# Side-chain replacements in an antibody Fv against D-alanyl carrier protein

The antibody covered an acidic face of a bacterial D-alanyl carrier protein, where helices rich in aspartate and glutamate flanked loops bearing glycines and leucines.

Target sequence: MENTVLEILEDICGTDEFKEDLDINLFDAGLLDSLGSIEILLELEERLGIKLQPTELERSDIETPNNLIAFLKKKGF

Starting Fv: VH: QVQLVQSGAEVKKPGSSVKVSCKTSGGSSDRRFINWVRQAPGQGPEWMGRVYPFLGITNYAQKFQGRITITADKSTSTAYMELSSLTSEDTAIYYCARAAGRTAFSTLDYWGQGTLVTVSS VL: QSVLTQPPSASGTPGQRVTISCSGSSSNIGSSIVNWYQHLPGTAPKLLMSSNRKRPSGVPARFSGSKSGTSASLAISGLRSEDEADYYCASYDSSLEAWVFGGGTKLTVL

The two are predicted to dock like this:
């Protein structure tokens, strides 16, 4: 699960630089925007079968790779 | 290897339109923005607009609003940029470039070879 | 006029270190990443540096980049004759909602 989430983030951000610091804020670093956030949800469903509505998330849940992984674990994934 | 191949050079008269094609091979492009950038003689590159083929989303630089149309044909992996009402100031090399990711500001990692458009009377 | 400002030319001798500057504003370099392109006339531009300092696969380690405030810098150490080219910086401008570029720096290797 975690490796697939990192692969999704790499594909959407277009870089793997966040792998050196999984607590980097992807929005503040200029790696993620609103379209990219939507694409994360689509890829979670396509690659992992994880269906999330945008209303189930806050920006803080996706703004770092570690936050996204922790959020998914908390949801039972 | 991802490769972007553009249509050939064109000579146009003022007031006419030009449509440049950009075909992507060697990787998926429908979930990547395809951007159009031009460079006039003696000037730096100038971003014109983009399309996200998967969702049909387009964005145009303010300068070109009303004169530019960018489209994509997913079945042929080809993007098109059409610029109307040409003047001599539109003489430039026109490039397409692919975004590395799926955000509006993702790095433009692969570029086409360029298409020279000359506008002369 | 280009939105980002670069020196129009730079030069060095083989083995030297050359630095190319790029000056922008808070709406572009100050709030977004900087990319660098190497361009030989008649060819497609080549991504040389992404995300301020990341080298794409195949780019030699002698190329390095940095960013501070609203300015960015590309450094080339161990200069070689094959480095003779045009170099462009680029950033995304949030105010214009567009990619913006420098006017380019022609690097000559003496």
């Amino acid at each position: 699960m975690e490796n697939t989430v990192l692969e999704i983030l790499e594909d959407i951000c277009g870089t793997d630089e966040f792998k050196e610091d999984l607590d980097i804020n992807l929005f503040d670093a200029g790696l993620l925007d609103s379209l990219g956030s939507i694409e994360i949800l689509l890829e979670l469903e396509e690659r992992l079968g994880i269906k999330l509505q945008p209303t189930e998330l806050e920006r803080s849940d996706i703004e770092t790779p570690n936050n996204l992984i922790a959020f998914l674990k908390k949801k039972g994934f | 290897q991802v490769q972007l191949v553009q249509s050939g050079a064109e000579v146009k008269k003022p007031g006419s339109s030009v449509k440049v094609s950009c075909k992507t091979s060697g990787g998926s492009s429908d979930r990547r923005f395809i951007n159009w950038v031009r460079q006039a003689p003696g000037q730096g590159p100038e971003w014109m607009g983009r399309v996200y083929p998967f969702l049909g989303i387009t964005n145009y630089a303010q300068k070109f609003q009303g004169r530019i149309t960018i489209t994509a044909d997913k079945s042929t992996s080809t993007a098109y940029m059409e610029l109307s009402s040409l003047t001599s100031e539109d003489t430039a090399i026109y490039y397409c470039a692919r975004a590395a990711g799926r955000t509006a500001f993702s790095t433009l990692d692969y570029w086409g070879q360029g298409t020279l458009v000359t506008v002369s009377s | 006029q280009s939105v980002l400002t670069q020196p129009p030319s730079a030069s060095g001798t083989p083995g030297q270190r050359v630095t190319i500057s790029c000056s922008g504003s808070s709406s572009n370099i100050g709030s977004s990443i900087v990319n660098w392109y190497q361009h030989l006339p008649g060819t497609a531009p080549k991504l040389l540096m992404s995300s301020n300092r990341k080298r794409p696969s195949g780019v030699p380690a002698r190329f390095s980049g940095s960013k501070s405030g609203t300015s960015a810098s590309l450094a080339i150490s161990g200069l070689r004759s094959e480095d003779e080219a045009d170099y462009y910086c680029a950033s995304y401008d949030s105010s214009l909602e567009a990619w913006v570029f420098g006017g380019g720096t022609k690097l000559t290797v003496l």

All structures and outcomes were computed, so every statement about binding is a prediction rather than a measurement. Residues are numbered sequentially along each chain, not by an antibody scheme. Each round altered the template, the best design so far, and was compared with it.

## Round 1: heavy-chain T103Y + S106R

In CDR-H3, T103 rested against target L32 and D33, while S106 grazed target I12 and C13. Predicted affinity for the variant fell sharply. No reliable pose emerged; either larger side chain may have crowded the loop against the target.

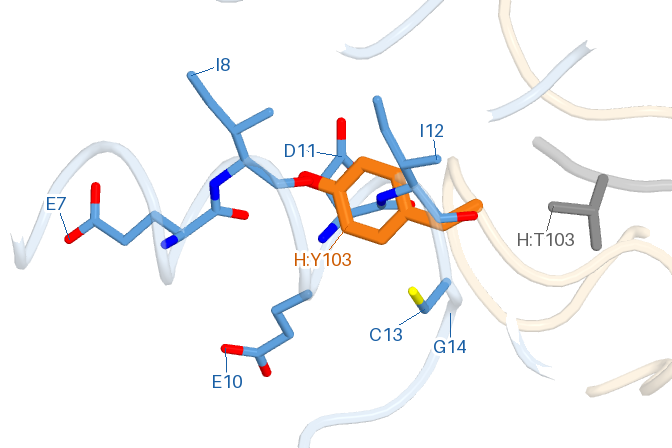
Heavy-chain T103Y, overlaid on the template's pose near target D11, I12 and C13, with the old side chain gray, the new one orange and target residues blue. These views use one predicted model apiece and draw its polar contacts as dashes; the text counts only contacts that most of the models share.

## Round 2: heavy-chain R32K + G101V and light-chain I33E

Heavy-chain R32 formed a salt bridge with target D11, G101 skimmed target D11 to G14, and light-chain I33 brushed target A29 and G30. Introducing these replacements was predicted to lower binding greatly. The complex could not be modelled with confidence. Added bulk at the glycine and a new carboxylate facing an acidic target were both plausible causes.

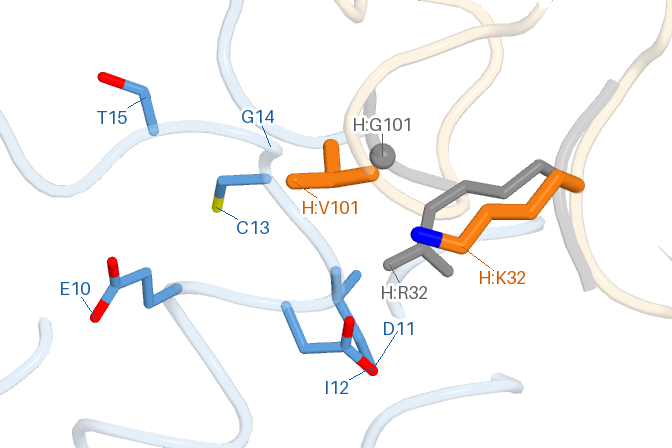
Heavy-chain G101V + R32K, overlaid on the template's pose beside target E10 to T15.

## Round 3: light-chain S51N + K54R

In CDR-L2, S51 hydrogen-bonded to target E17, while K54 hydrogen-bonded to target T15 and paired with target D16. The variant was predicted to bind better and became the template.

N51 kept only slight contact, but R54 formed salt bridges with target D16 and E20 and lay against E17. Heavy-chain Y52 also gained packing on target L35. Arginine's broad guanidinium group probably suited this acidic cluster, although neither replacement was tested alone.

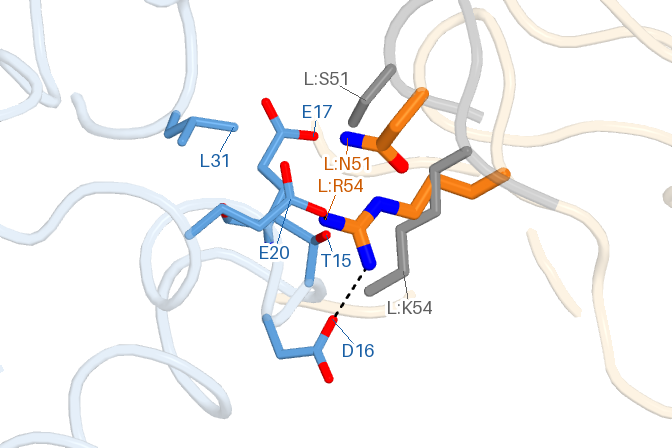
Light-chain K54R + S51N with target T15, D16, E17 and E20.

## Round 4: heavy-chain G101R

G101 lay lightly against target D11 to G14. Predicted affinity for the G101R variant dropped steeply.

The arginine packed on target C13 and L31 and hydrogen-bonded to the G30 backbone. Despite further gains elsewhere, heavy-chain Y52 lost its packing on target L35 and E39, and heavy-chain T103 its packing on L32. A large side chain here apparently disturbed how neighbouring residues sat.

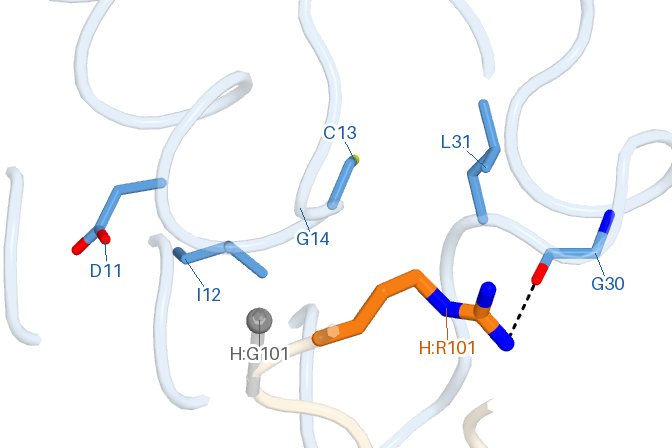
Heavy-chain G101R among target C13, G30 and L31.

## Round 5: heavy-chain R31Q + F105Y

R31, in CDR-H1, paired with target E43 and E46, and F105, in CDR-H3, covered the target loop from G30 to D33. Introducing both replacements was expected to leave binding about the same, and the template was retained.

Q31 merely grazed target E43, and Y105 packed only on target G30 and D33. The R31 salt bridges therefore seemed dispensable, unless the tyrosine compensated in some unseen way.

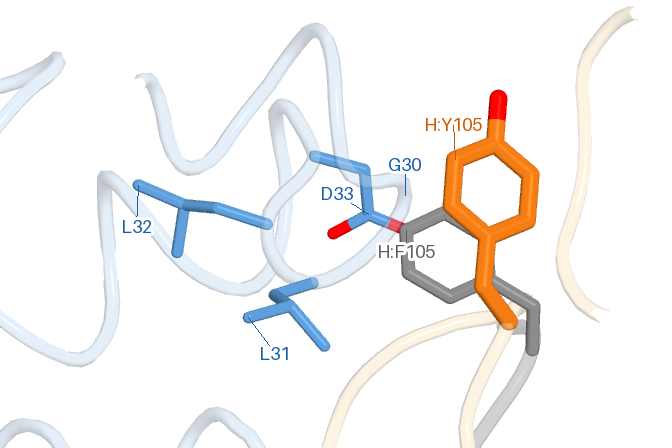
Heavy-chain F105Y against target G30 to D33.

## Round 6: heavy-chain F54I and light-chain I33L + N51S

Heavy-chain F54, in CDR-H2, brushed target E39 and L42. Light-chain I33 had no persistent contact in this template, and N51 skimmed target T15, E17 and L31. The combination was judged a likely better binder and became the template, retaining light-chain R54.

Light-chain S51 recovered its hydrogen bond to target E17, and L33 lightly met target A29 to L31. Heavy-chain I54 made no lasting contact, and R31 lost its salt bridges to target E43 and E46. The restored hydrogen bond may have helped, but its share could not be separated.

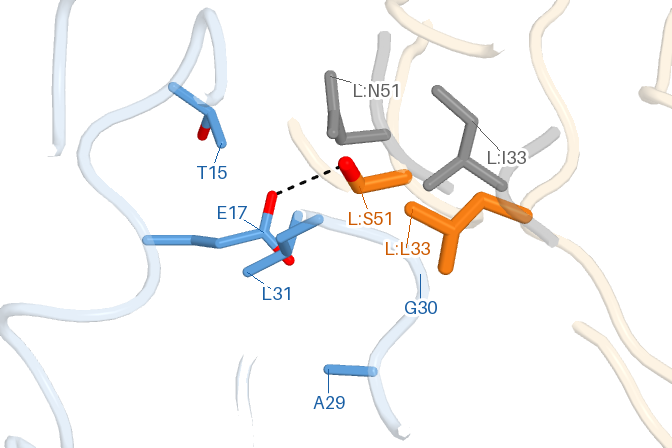
Light-chain N51S + I33L near target E17, A29, G30 and L31.

## Round 7: heavy-chain F33Y

F33, in CDR-H1, packed against target L35. Predicted affinity for the F33Y variant went down.

Tyrosine preserved that packing, but the backbone hydrogen bond between heavy-chain A104 and target D33 disappeared. The added hydroxyl may have nudged CDR-H3 out of position.

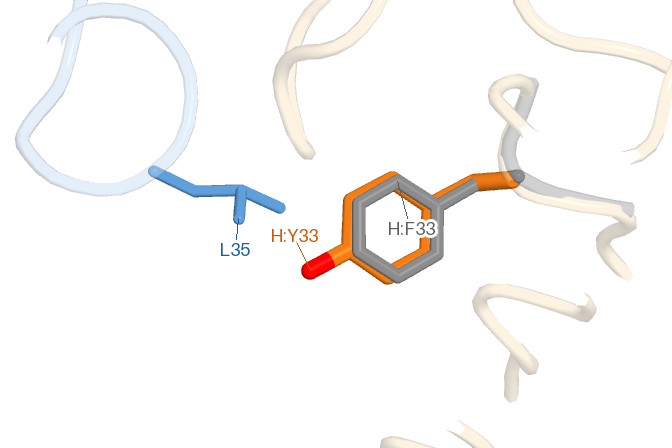
Heavy-chain F33Y beside target L35.

## Round 8: heavy-chain G101F + R102H and light-chain S51Y

Heavy-chain R102 formed salt bridges with target D11, E39 and E43, packed on I12, E39 and E43, and made a backbone-to-backbone hydrogen bond with I12, though it lay near the like-charged target R47. Heavy-chain G101 skimmed target D11 to G14, and light-chain S51 bonded to target E17.

Introducing these replacements was predicted to weaken binding severely, and no dependable pose was found. Histidine, shorter and mostly neutral, probably could not span the acids, and either new bulky aromatic could have clashed.

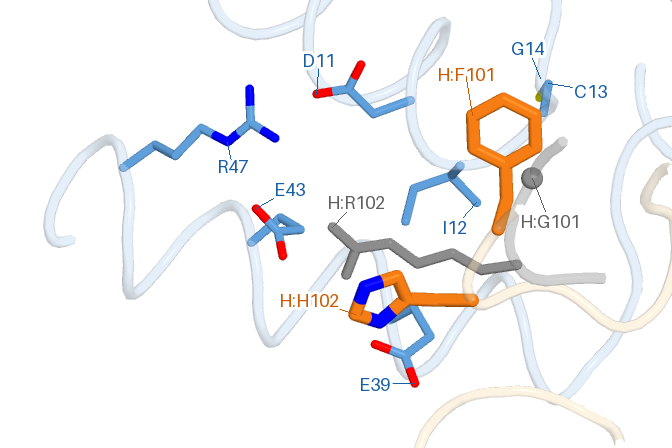
Heavy-chain R102H + G101F with target D11 to G14, E39 and E43.

## Round 9: heavy-chain R102K

R102 linked target D11, E39 and E43 while lying across I12. R102K was rated a likely poorer binder than the template.

Lysine kept the salt bridges to target D11 and E43 and the contacts with I12, but lost the E39 salt bridge and the packing on E43. Charge alone seemed insufficient without arginine's reach and flat guanidinium surface.

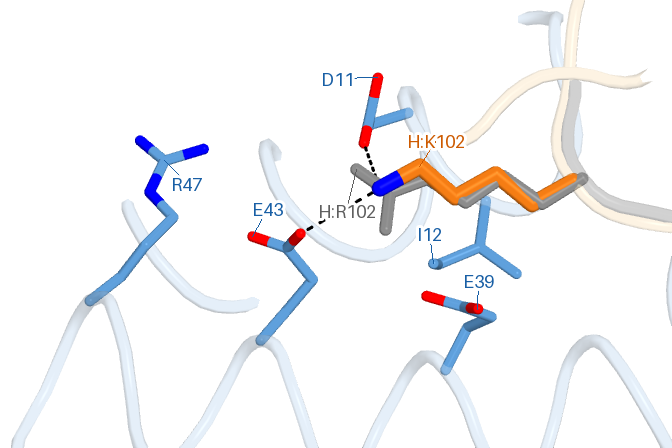
Heavy-chain R102K among target D11, I12, E39 and E43.

## Round 10: heavy-chain R102L + T103L + F105M

R102 engaged the acids around target I12, T103 touched target L32 and D33, and F105 covered target G30 to D33. Predicted affinity for this variant fell markedly, and its placement on the target was uncertain. Removing the positive charge amid the carboxylates was a likely cause, though the other replacements may have contributed.

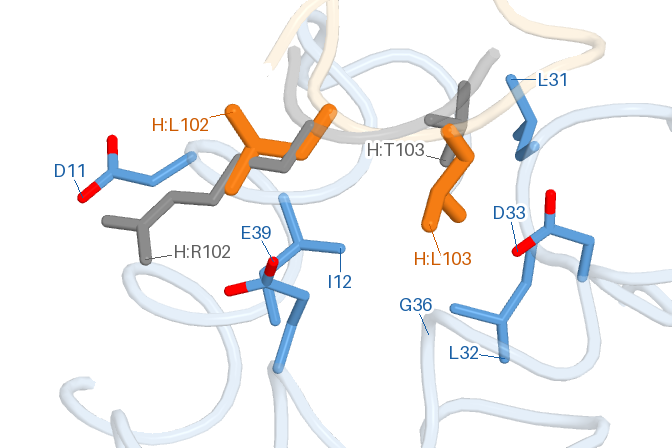
Heavy-chain R102L + T103L near target D11, I12, L32, D33 and E39.

## Round 11: heavy-chain Y52K + T103I + F105I

Y52, in CDR-H2, packed on target L35 and E39 and hydrogen-bonded to E39, while T103 and F105 lay on the target's G30 to D33 loop. Introducing the replacements was expected to leave binding roughly intact, so the template stood.

K52 formed a salt bridge with target E39, I103 extended its packing to L35, and I105 added a backbone hydrogen bond to D33. Heavy-chain R31 switched from target E39 to E43 and E46, while heavy-chain R32 and R102 lost salt bridges to D11 and E39, respectively. Gains and losses may have cancelled.

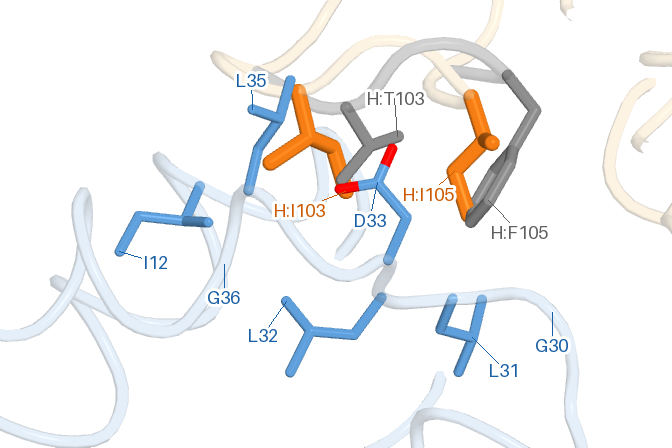
Heavy-chain T103I + F105I against target G30 to D33 and L35.

## Round 12: heavy-chain A100L + R102K

A100 packed on target G14, and R102 bridged target D11, E39 and E43. The pair gave a likely poorer binder than the template.

L100 still packed on target G14. K102 held every salt bridge this time but again lacked packing on target E43, and heavy-chain Y52 lost its packing on E39. This suggested that lysine's shortfall involved shape as well as charge pairing; leucine provided no evident rescue.

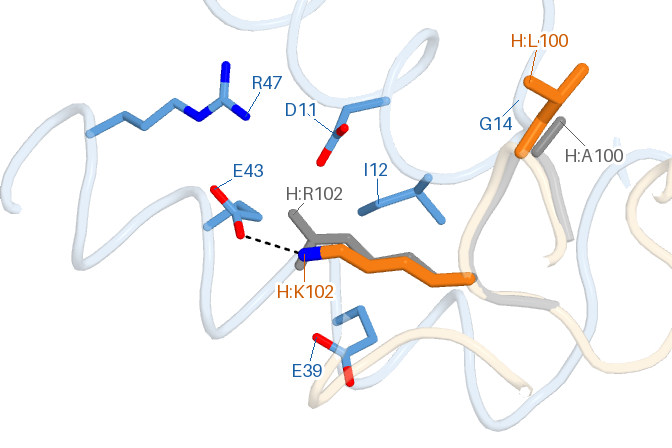
Heavy-chain R102K + A100L with target D11, G14, E39 and E43.

## Round 13: heavy-chain F33L + R102K

F33 rested on target L35, and R102 lay among the acids around target I12. Predicted affinity for the variant decreased.

L33 still met target L35, and K102 kept its salt bridges without packing on target E43. Heavy-chain R31 exchanged target E39 for E46, and light-chain R54 lost its salt bridge to E20. Since R102K alone was unfavourable, the effect of F33L remained unresolved.

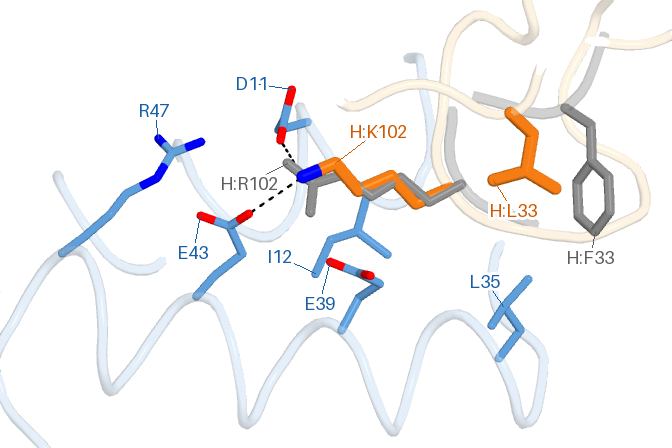
Heavy-chain R102K + F33L with target D11, L35, E39 and E43.

## Round 14: heavy-chain F105I

F105 packed along target G30, L31, L32 and D33. Introducing F105I was predicted to raise binding, and the variant became the template.

Isoleucine kept target G30 to L32 but no longer packed on D33, and heavy-chain Y52 lost its packing on target E39. These contacts did not explain the gain. A compact, branched side chain may simply have fitted the loop better, a benefit possibly masked in round 11.

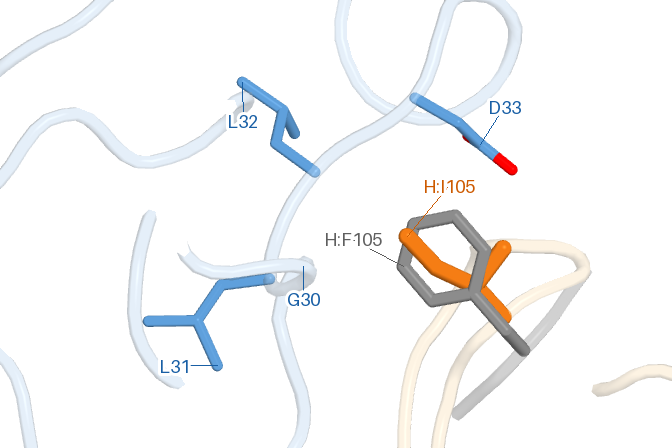
Heavy-chain F105I against target G30 to D33.

## Round 15: heavy-chain L55F

L55, in CDR-H2, had no sustained contact with the target. L55F was rated likely on par with the template and was not kept.

The ring just reached target E39 and L42, and heavy-chain Y52 regained its packing on E39. The position was probably too peripheral to matter much.

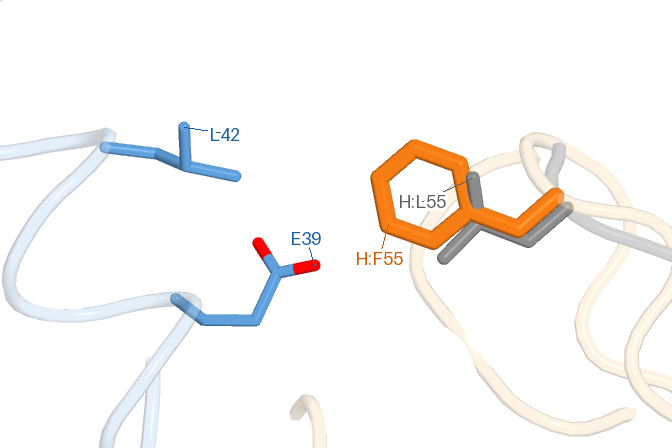
Heavy-chain L55F near target E39 and L42.

## Round 16: heavy-chain A100S + R102K

A100 sat against target G14, and R102 paired with target D11, E39 and E43. Predicted affinity for the variant declined.

S100 only grazed target C13 and G14. K102 lost the E39 salt bridge and the packing on E43, although heavy-chain I105 gained packing on target D33. The lysine could have accounted for the decline, leaving serine's contribution unknown.

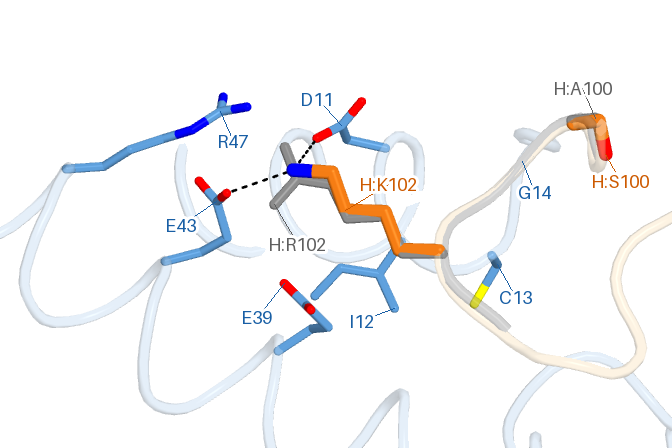
Heavy-chain R102K + A100S with target D11 to G14, E39 and E43.

## Round 17: heavy-chain R102K

R102 held the same acids and target I12, now in the template containing heavy-chain I105. Introducing R102K was predicted to lower binding.

Lysine again gave up the salt bridge to target E39 and the packing on E43, while remaining close to target R47. Heavy-chain I105 gained packing on target D33. The preference for arginine thus appeared to hold in both templates.

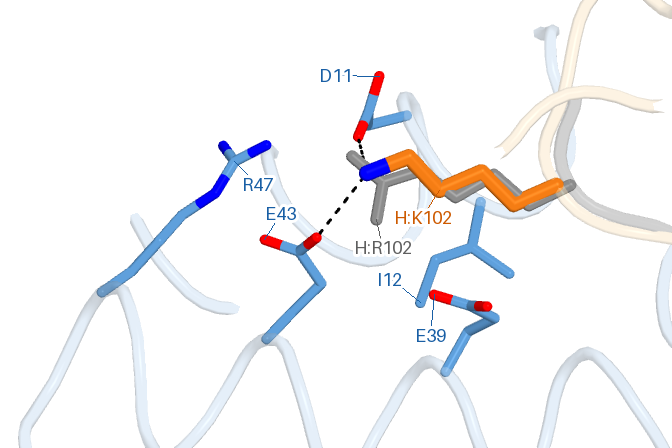
Heavy-chain R102K among target D11, E39, E43 and R47.

## The resulting design and the target's preferences

The best design came from round 14 and carried heavy-chain F54I + F105I and light-chain I33L + K54R. It had a confidently modelled interface and was predicted to bind far better than the starting Fv.

Final Fv: VH: QVQLVQSGAEVKKPGSSVKVSCKTSGGSSDRRFINWVRQAPGQGPEWMGRVYPILGITNYAQKFQGRITITADKSTSTAYMELSSLTSEDTAIYYCARAAGRTAISTLDYWGQGTLVTVSS VL: QSVLTQPPSASGTPGQRVTISCSGSSSNIGSSLVNWYQHLPGTAPKLLMSSNRRRPSGVPARFSGSKSGTSASLAISGLRSEDEADYYCASYDSSLEAWVFGGGTKLTVL

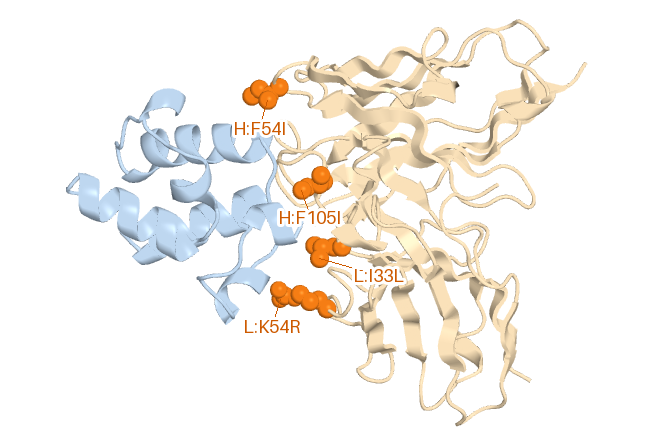
The whole final complex, with the target pale blue, the binder pale orange and side chains differing from the start as orange spheres.

The predictions favoured arginines facing the target's acidic clusters. The clearest case was heavy-chain R102, spanning target D11, E39 and E43. Light-chain R54 at target D16 and light-chain S51 at E17 were also favoured, though only in combined replacements. Heavy-chain R32 at target D11 and Y52 at E39 completed the polar contacts, whereas heavy-chain R31 changed partners readily and seemed less important.

The target's leucines suited nonpolar partners: heavy-chain I105 on G30 to L32, and heavy-chain F33 on L35. In the best model, small heavy-chain residues at 100, 101, 103 and 104 let CDR-H3 lie close to the target loops.

The predictions argued against a bulky side chain at heavy-chain 101, replacing heavy-chain R102 even with lysine, and adding a hydroxyl to heavy-chain F33. Enlarging heavy-chain 103 and 106 together was also disfavoured, while extra bulk at heavy-chain 55 brought no predicted benefit.